# Designing a nanobody against a Carnobacterium glyoxalase family protein

The target is a glyoxalase family protein from Carnobacterium, possibly a single domain of it. The site lies mostly toward its C-terminus, across strands, loops and a helical segment.

Target sequence: MTQPIKGIFVNLPVKDLERSRDFFTQLDFNFDPLFTDETGSCMIIGENIYVMLLIEDYFKGFTHQAIADTSSQNEVIVTLLATSKAQVIELCEKAAAAGAEDQPVENTEKFMYYRRFKDLDGHLWEIMCFNMKEMK

Starting nanobody (VHH): QVKLQESGGGLVQPGGSLRLSCASSVPISLFNIVGWYRQAPGKQRELVAGIIGADIIEYADSVKGRFTISRDDAKNTVFLQMNSLTTEDTAVYYCNAFKAASGRYKDYWGQGTQVTVSS

Folding the sequences together gives this model.
């Protein structure tokens, strides 16, 4: 690959934009004010890594298909790499306090740790980290 | 297919320096983690230094301030600069590279290079 991809935007439909902004703000995520309006909000995940929260009507304008019913179907998993187990736990506990549905996972390896939750629109998030001292 | 090849080990006096190199047969940017581990006789293999992503660096307490890990993506190479060496640094040093996503992982190890610190 001679020219790498420079970033990513993940677009997620949400039922209530203010509610979703409040949820992710409680998780200490920040939003880019230049790309936030009544149709959507740009959540900053990291350098050139973004999640666009889009009202459903605006999201439907990009597609020929219905928005997935996350109450009964899996769509995608968004996995975020955290720096430590403490960060994974803190972020996921804040999500639960903000109304997320914790999802059980089985952590079988000592050198990585992860947790999952569904946000208020049923989008599935996975937060993981590595413990390099436990690599064999 | 993936090969990691260490070089730069050898015999050095206490207080001396060595620079280890780990050449990768594939771009280093493909890995989430690259790092150095070591194993002294009769001991378990232990982390020496590692890089997560672009700039999250972790060192073992015993080497902090003396060793520096770095990477050169253009050369597909990970380096370990080792300064102020002591006899406790004598070990086989292994390069490690790791890729993981969504509960799946693959790890790769070099064959090791001997570092001997002896007066």
């Amino acid at each position: 690959m001679t020219q790498p991809i420079k970033g990513i935007f993940v677009n997620l439909p949400v039922k209530d934009l203010e509610r979703s902004r409040d949820f992710f703000t409680q998780l200490d995520f920040n939003f880019d004010p230049l790309f936030t309006d009544e149709t959507g909000s740009c959540m900053i995940i990291g350098e050139n890594i973004y999640v666009m929260l889009l009202i459903e009507d605006y999201f439907k304008g990009f597609t020929h298909q219905a928005i997935a019913d996350t109450s009964s179907q899996n769509e995608v998993i968004v996995t975020l790499l955290a720096t430590s187990k403490a960060q994974v736990i803190e972020l996921c506990e804040k999500a639960a306090a903000a109304g997320a549905e914790d999802q059980p996972v089985e952590n079988t390896e000592k050198f990585m740790y992860y947790r999952r939750f569904k946000d208020l629109d049923g989008h599935l998030w996975e937060i993981m980290c590595f413990n390099m001292k436990e690599m064999k | 297919q993936v090969k990691l090849q260490e070089s730069g080990g050898g015999l050095v006096q206490p207080g001396g320096s060595l620079r280890l190199s780990c050449a990768s047969s594939v771009p280093i940017s493909l890995f989430n983690i690259v790092g150095w581990y070591r194993q002294a006789p009769g001991k378990q293999r232990e982390l020496v230094a590692g890089i997560i992503g672009a700039d999250i660096i972790e060192y073992a307490d015993s080497v902090k301030g003396r060793f520096t890990i770095s990477r050169d993506d253009a050369k597909n190479t990970v380096f370990l600069q080792m300064n102020s060496l002591t006899t406790e640094d004598t070990a086989v040093y292994y390069c490690n590279a790791f890729k993981a996503a969504s509960g799946r992982y693959k790890d790769y190890w070099g064959q090791g290079t001997q570092v001997t610190v002896s007066s």

All structures and outcomes here are computed rather than measured, so read every effect on binding as a prediction. Numbering is sequential along each chain and follows no antibody scheme.

The site includes the target's Phe111, Phe130, Met132 and Met135, along with its charged Glu109, Glu126, Lys133 and Lys136. Each round makes substitutions in the baseline, the best nanobody so far, and compares the variant with it.

## CDR2 and CDR3 at the target's phenylalanines and methionines

Round 1. Is G50P/F98Y predicted to improve or worsen binding?

Prediction: It worsens it, and the baseline stays. The binder's Phe98 in CDR3 rests against target Phe111, Phe130 and Met135, while its Gly50 in CDR2 grazes target Met132. The variant cannot be placed reliably, so its contacts are unknown. Proline may strain the backbone, or the tyrosine hydroxyl may suit the nonpolar patch poorly, but this pair cannot separate the two.

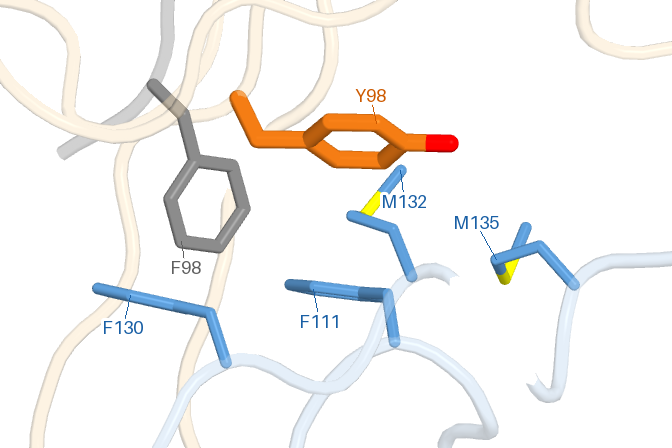
F98Y is shown with the old side chain in gray, the new one in orange, and target Phe111, Phe130, Met132 and Met135 in blue. Each close-up shows one of several predicted models, with close polar atoms joined by dashes; the discussion ignores those that don't recur across predictions.

Round 2. Is modelled binding with F98L better than, worse than or the same as the baseline's?

Prediction: About the same, so Phe98 stays. Leucine reaches target Phe111, Phe130 and Met135 just as phenylalanine does. This suggests that the position needs nonpolar bulk but can do without an aromatic ring.

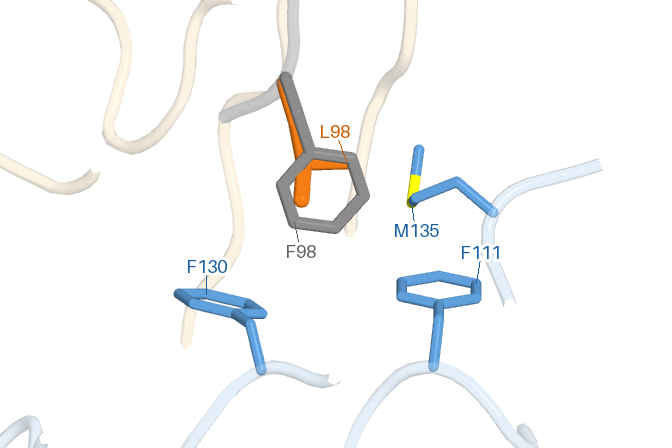
F98L is shown with target Phe111, Phe130 and Met135.

## The CDR loops around target Phe130 and Met132

Round 3. Should I33V/I52D be expected to bind more strongly or more weakly than the baseline?

Prediction: More weakly, and the pair is dropped. In the baseline, Ile33 in CDR1 lies against target Phe130 and Met132, and Ile52 in CDR2 meets the same methionine. No dependable pose emerges for the variant. Valine trims a nonpolar side chain, while aspartate brings a charge that could be costly to shield from water.

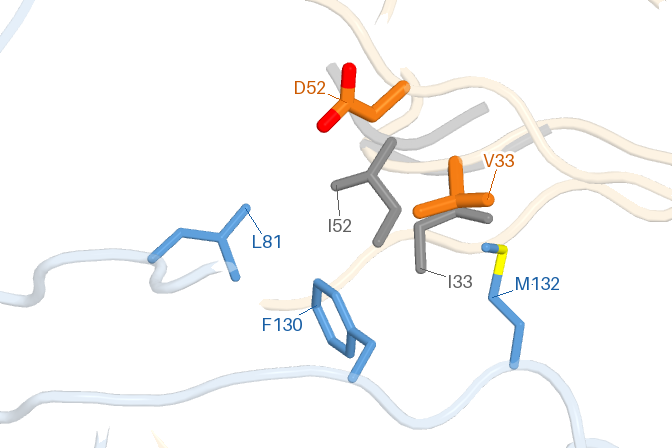
I33V/I52D is laid onto the earlier design's pose, beside target Leu81, Phe130 and Met132.

Round 4. Does I33V alone improve or worsen predicted binding?

Prediction: Neither; it looks neutral, and Ile33 stays. Although a carbon shorter, valine keeps contact with target Phe130 and Met132. That points to I52D, alone or in combination, as the likely problem in round 3.

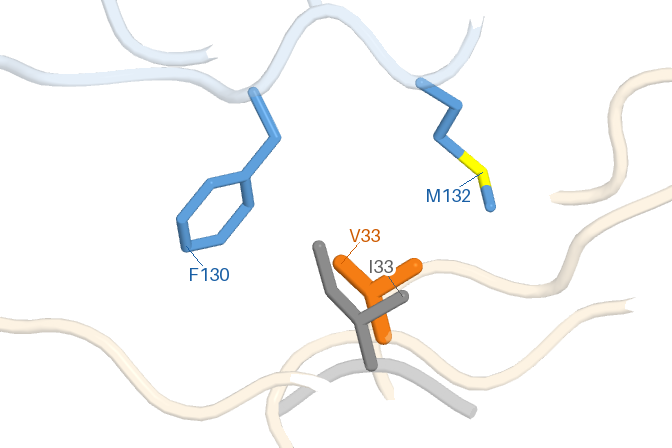
I33V appears beside target Phe130 and Met132.

Round 5. Is I52L better, worse or the same for computed binding?

Prediction: Better, and I52L enters the baseline. The binder's Ile52 touches target Met132, whereas Leu52 leans on target Phe130. The binder's Ile56 also loses contact with target Thr83. Leucine and isoleucine are the same size, so the benefit plausibly comes from where the side chain branches.

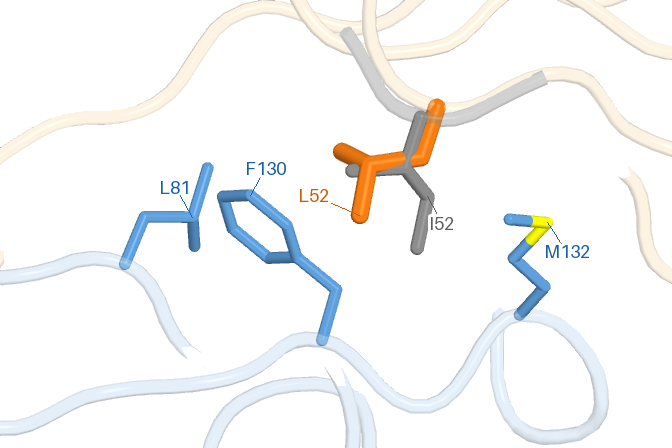
I52L is drawn with target Leu81, Phe130 and Met132.

Round 6. Is N32V/A100G modelled as a stronger or weaker binder than the baseline?

Prediction: Stronger, and both substitutions carry forward. In CDR1, Val32 keeps the contact that Asn32 makes with target Phe130, replacing a polar amide with hydrocarbon that may suit the ring better. In CDR3, Ala100 rests on that ring, but Gly100 hardly reaches it. The binder's Arg45 gains a hydrogen bond to the backbone of target Lys136, while its Leu52 and Glu58 ease away from target Phe130 and Met132, respectively. Neither substitution can be credited alone.

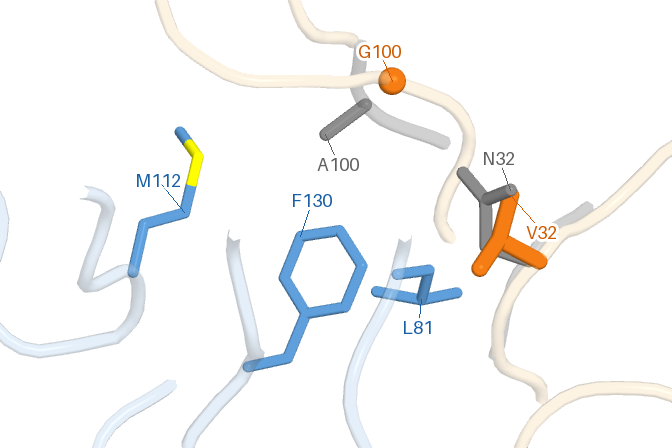
N32V/A100G is shown with target Leu81, Met112 and Phe130.

## CDR2 and CDR3 along the flanks of the site

Round 7. Is Y105N expected to improve or worsen binding?

Prediction: Neither, so the baseline keeps Tyr105. This CDR3 tyrosine hydrogen-bonds to target Glu109 and lies against it, as well as against target Phe111 and Met112. The smaller asparagine retains only the Phe111 contact. The contacts do not explain why the loss costs so little.

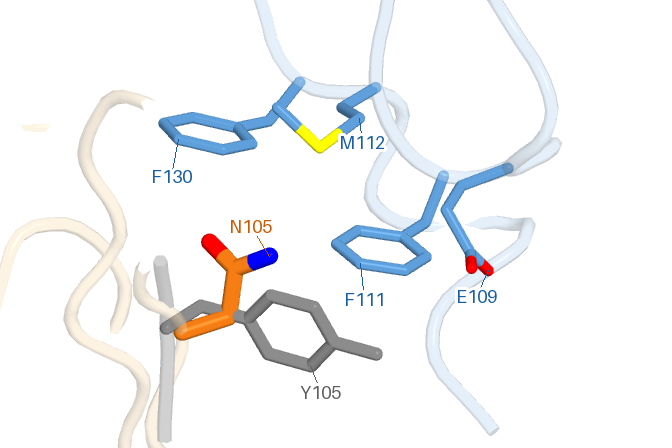
Y105N appears with target Glu109, Phe111, Met112 and Phe130.

Round 8. Does L52T/G103T leave predicted binding better, worse or the same?

Prediction: Worse, and neither is kept. The binder's Leu52 only skims target Leu81, Phe130 and Met132, while Thr52 settles against Met132 and the binder's Ile56 regains target Thr83. In CDR3, Gly103 brushes target Met112, and Thr103 brushes target Arg116 instead. The added contacts do not account for the decline, which might reflect polarity at position 52 or lost glycine flexibility at 103.

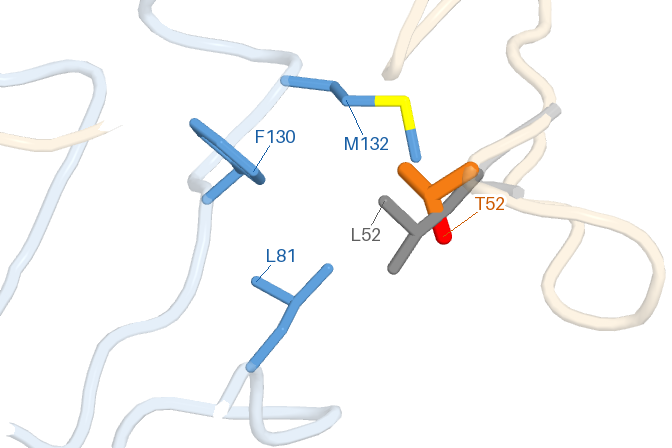
L52T is drawn beside target Leu81, Phe130 and Met132.

Round 9. Is the E58P variant predicted to be a stronger or weaker binder?

Prediction: Far weaker, so Glu58 stays. This CDR2 glutamate forms a salt bridge with target Lys133, whereas proline makes no lasting contact. The binder's Ile57 now meets target Met132, and its Arg45 loses the hydrogen bond to target Lys136. Removing the charge pair probably hurts, and proline may also distort the backbone.

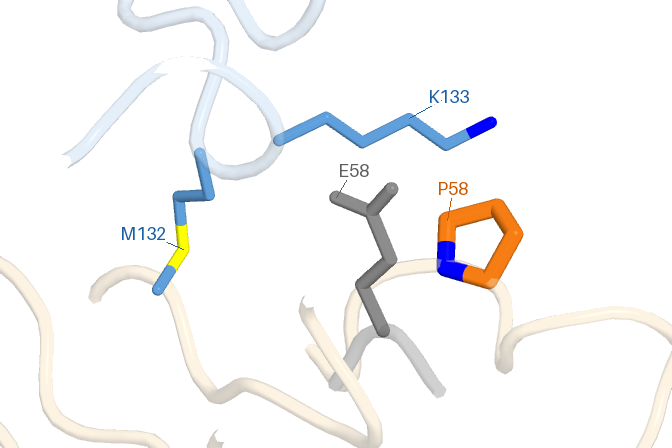
E58P is shown with target Met132 and Lys133.

Round 10. Does F98Y/S102K improve or worsen modelled binding?

Prediction: It worsens it, leaving the baseline unchanged. The binder's Tyr98 keeps target Phe111 and Met135 but loses Phe130. In CDR3, Ser102 touches target Tyr114 and hydrogen-bonds to target Glu126. Lys102 contacts both and forms a salt bridge with the glutamate, but brings its positive charge near target Arg116.

Elsewhere, the binder's Leu52 and Ile56 gain target Phe130 and Thr83, respectively, and its Arg45 loses the bond to target Lys136. Repulsion, the lost ring contact or both may outweigh the salt bridge.

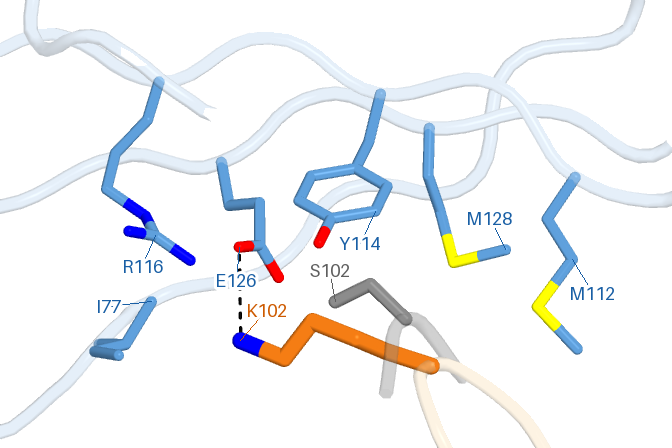
S102K is shown among target residues including Tyr114, Arg116, Glu126 and Met128.

## Around target Phe111, Phe130 and Met135

Round 11. Is F98L/D107I better than, worse than or the same as the baseline in predicted binding?

Prediction: Better, and both join the baseline. The binder's Leu98 preserves the contacts with target Phe111, Phe130 and Met135. In CDR3, Asp107 has no consistent partner, but Ile107 lies against target Phe111 and Met135. The binder's Ile33 also gains target Met135 and its Ser102 gains target Met128, though its Arg45 loses a hydrogen bond to the backbone of target Lys136. Since F98L alone is neutral on an earlier baseline, the new nonpolar surface at 107 is the likelier source of the gain.

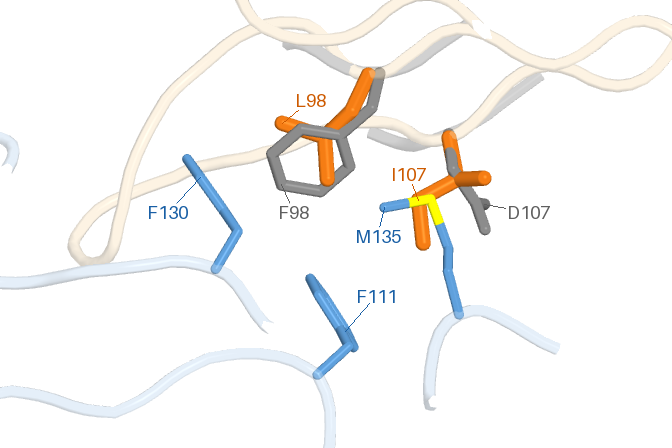
F98L/D107I appears with target Phe111, Phe130 and Met135.

Round 12. Is L52D/I107M computed to bind more strongly or more weakly?

Prediction: Far more weakly, and it is discarded. The binder's Leu52 lightly touches target Leu81, Ala82, Thr83, Phe130 and Met132, while Asp52 sits against Met132. Its Met107 keeps isoleucine's contacts with target Phe111 and Met135, and its Arg45 loses a backbone hydrogen bond to target Lys136. A charge against methionine is the natural suspect, consistent with round 3, although the more flexible side chain at 107 may contribute.

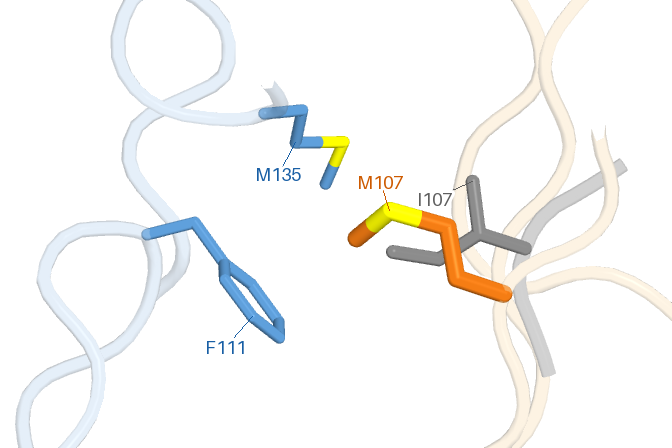
I107M is drawn with target Phe111 and Met135.

Round 13. Is V32I/I33M predicted to improve or worsen binding?

Prediction: It worsens it, so CDR1 stays as it is. The binder's Ile32 keeps target Phe130 and adds Leu81. Its Met33 holds target Met132 and Met135 but loses Phe130, which the binder's Leu52 now contacts. Lengthening two neighbouring side chains may disturb the fit around that ring, though their effects cannot be separated.

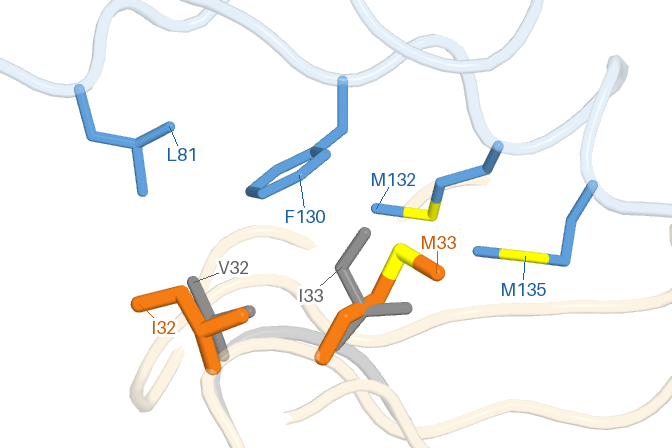
V32I/I33M is shown with target Leu81, Phe130, Met132 and Met135.

## Around target Met112, Met128 and Met135

Round 14. Is expected binding better, worse or the same with N96L/Y105T?

Prediction: About the same, and the baseline stands. In CDR3, Asn96 scarcely reaches target Met135. Leu96 rests on it, but the binder's Ile33 and Ile107 lose that contact. Replacing the binder's Tyr105 with threonine keeps target Phe111 while giving up Met112 and the hydrogen bond to Glu109, echoing the tolerance in round 7.

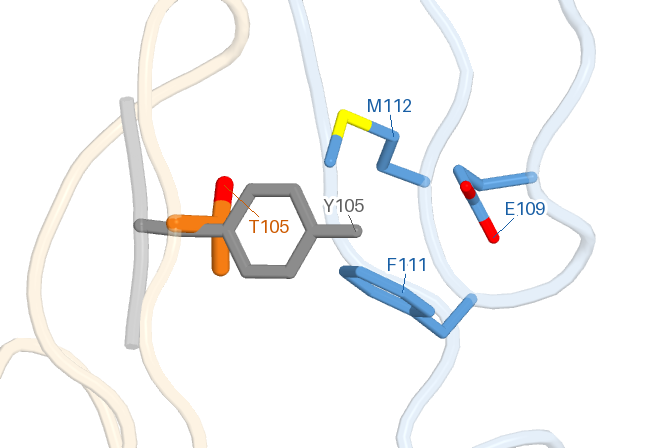
Y105T appears beside target Glu109, Phe111 and Met112.

Round 15. Is I33L/A101S modelled as a stronger or weaker binder?

Prediction: Neither; it is about on par with the baseline and is not adopted. The binder's Leu33 retains target Phe130 and Met132 but loses Met135. In CDR3, Ala101 grazes target Met112, Met128 and Phe130, and Ser101 grazes just the methionines. As with valine earlier, a branched nonpolar residue that reaches Phe130 and Met132 seems sufficient at position 33.

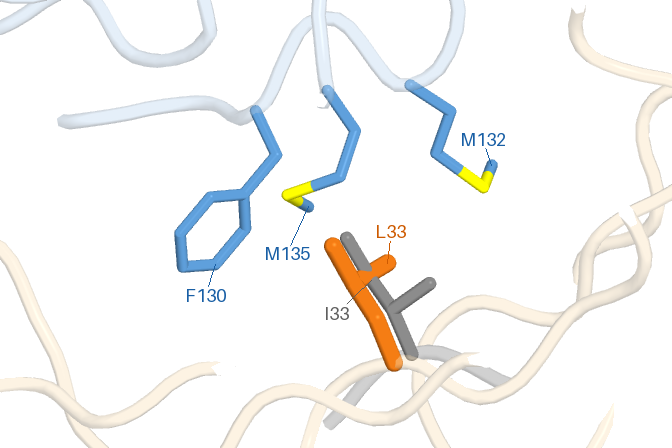
I33L is drawn with target Phe130, Met132 and Met135.

Round 16. Does N96L alone improve or worsen computed binding?

Prediction: Neither; it looks neutral, and Asn96 stays. Leucine again turns a glancing touch on target Met135 into close contact, while the binder's Ile33 and Ile107 lose theirs. These side chains seem to compete for the same methionine, leaving no net gain.

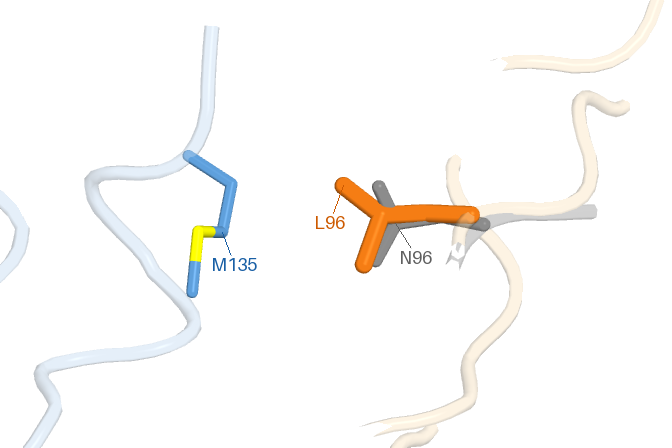
N96L is shown beside target Met135.

Round 17. Is A101S alone better, worse or the same for predicted binding?

Prediction: About the same, so Ala101 stays. Both alanine and serine only skim target Met112, Met128 and Phe130, which may be why a hydroxyl matters little. The binder's Arg45 loses its backbone hydrogen bond to target Lys136 at no evident cost.

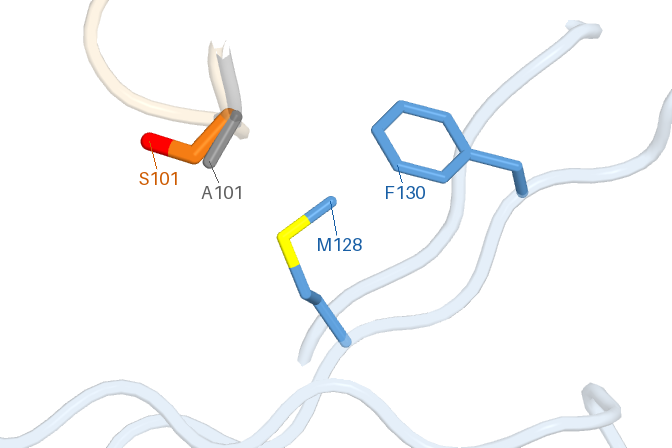
A101S appears with target Met128 and Phe130.

## The whole interface

The best design overall comes from round 11. It carries N32V/I52L/F98L/A100G/D107I and is predicted to bind far better than the starting nanobody, with a confidently modelled interface.

Final sequence: QVKLQESGGGLVQPGGSLRLSCASSVPISLFVIVGWYRQAPGKQRELVAGILGADIIEYADSVKGRFTISRDDAKNTVFLQMNSLTTEDTAVYYCNALKGASGRYKIYWGQGTQVTVSS

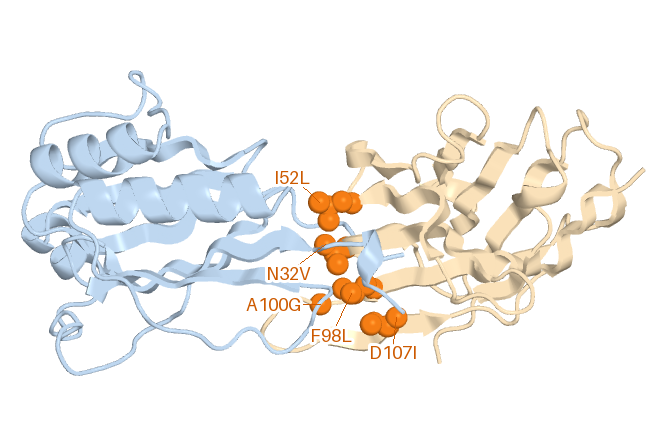
The final complex shows the target in pale blue and the binder in pale orange, with side chains that differ from the start as orange spheres.

The predictions favor nonpolar side chains over the target's Phe111, Phe130, Met132 and Met135. The binder supplies these through Val32, Ile33, Leu98 and Ile107, supported by framework Tyr37, Leu47 and Trp109. Position 98 accepts phenylalanine or leucine, and position 33 tolerates isoleucine, valine or leucine. Val32 and Gly100 are favored as a pair. Leucine is preferred at 52, even though its final contacts are light.

At the flanks, the predictions favor keeping the binder's Glu58 near target Lys133 and its small, polar Ser102 beside target Glu126. Binder positions 96, 101 and 105 accept the substitutions tried without benefit, and hydrogen bonding by the binder's Arg45 does not consistently track the outcome.

The clearest things to avoid in the binder are proline at 58 and aspartate at 52. Pro50, Thr52, Tyr98, Lys102, Thr103, Met107 and the Ile32/Met33 combination also appear in variants predicted to bind more weakly, but only in pairs, so their individual effects remain uncertain.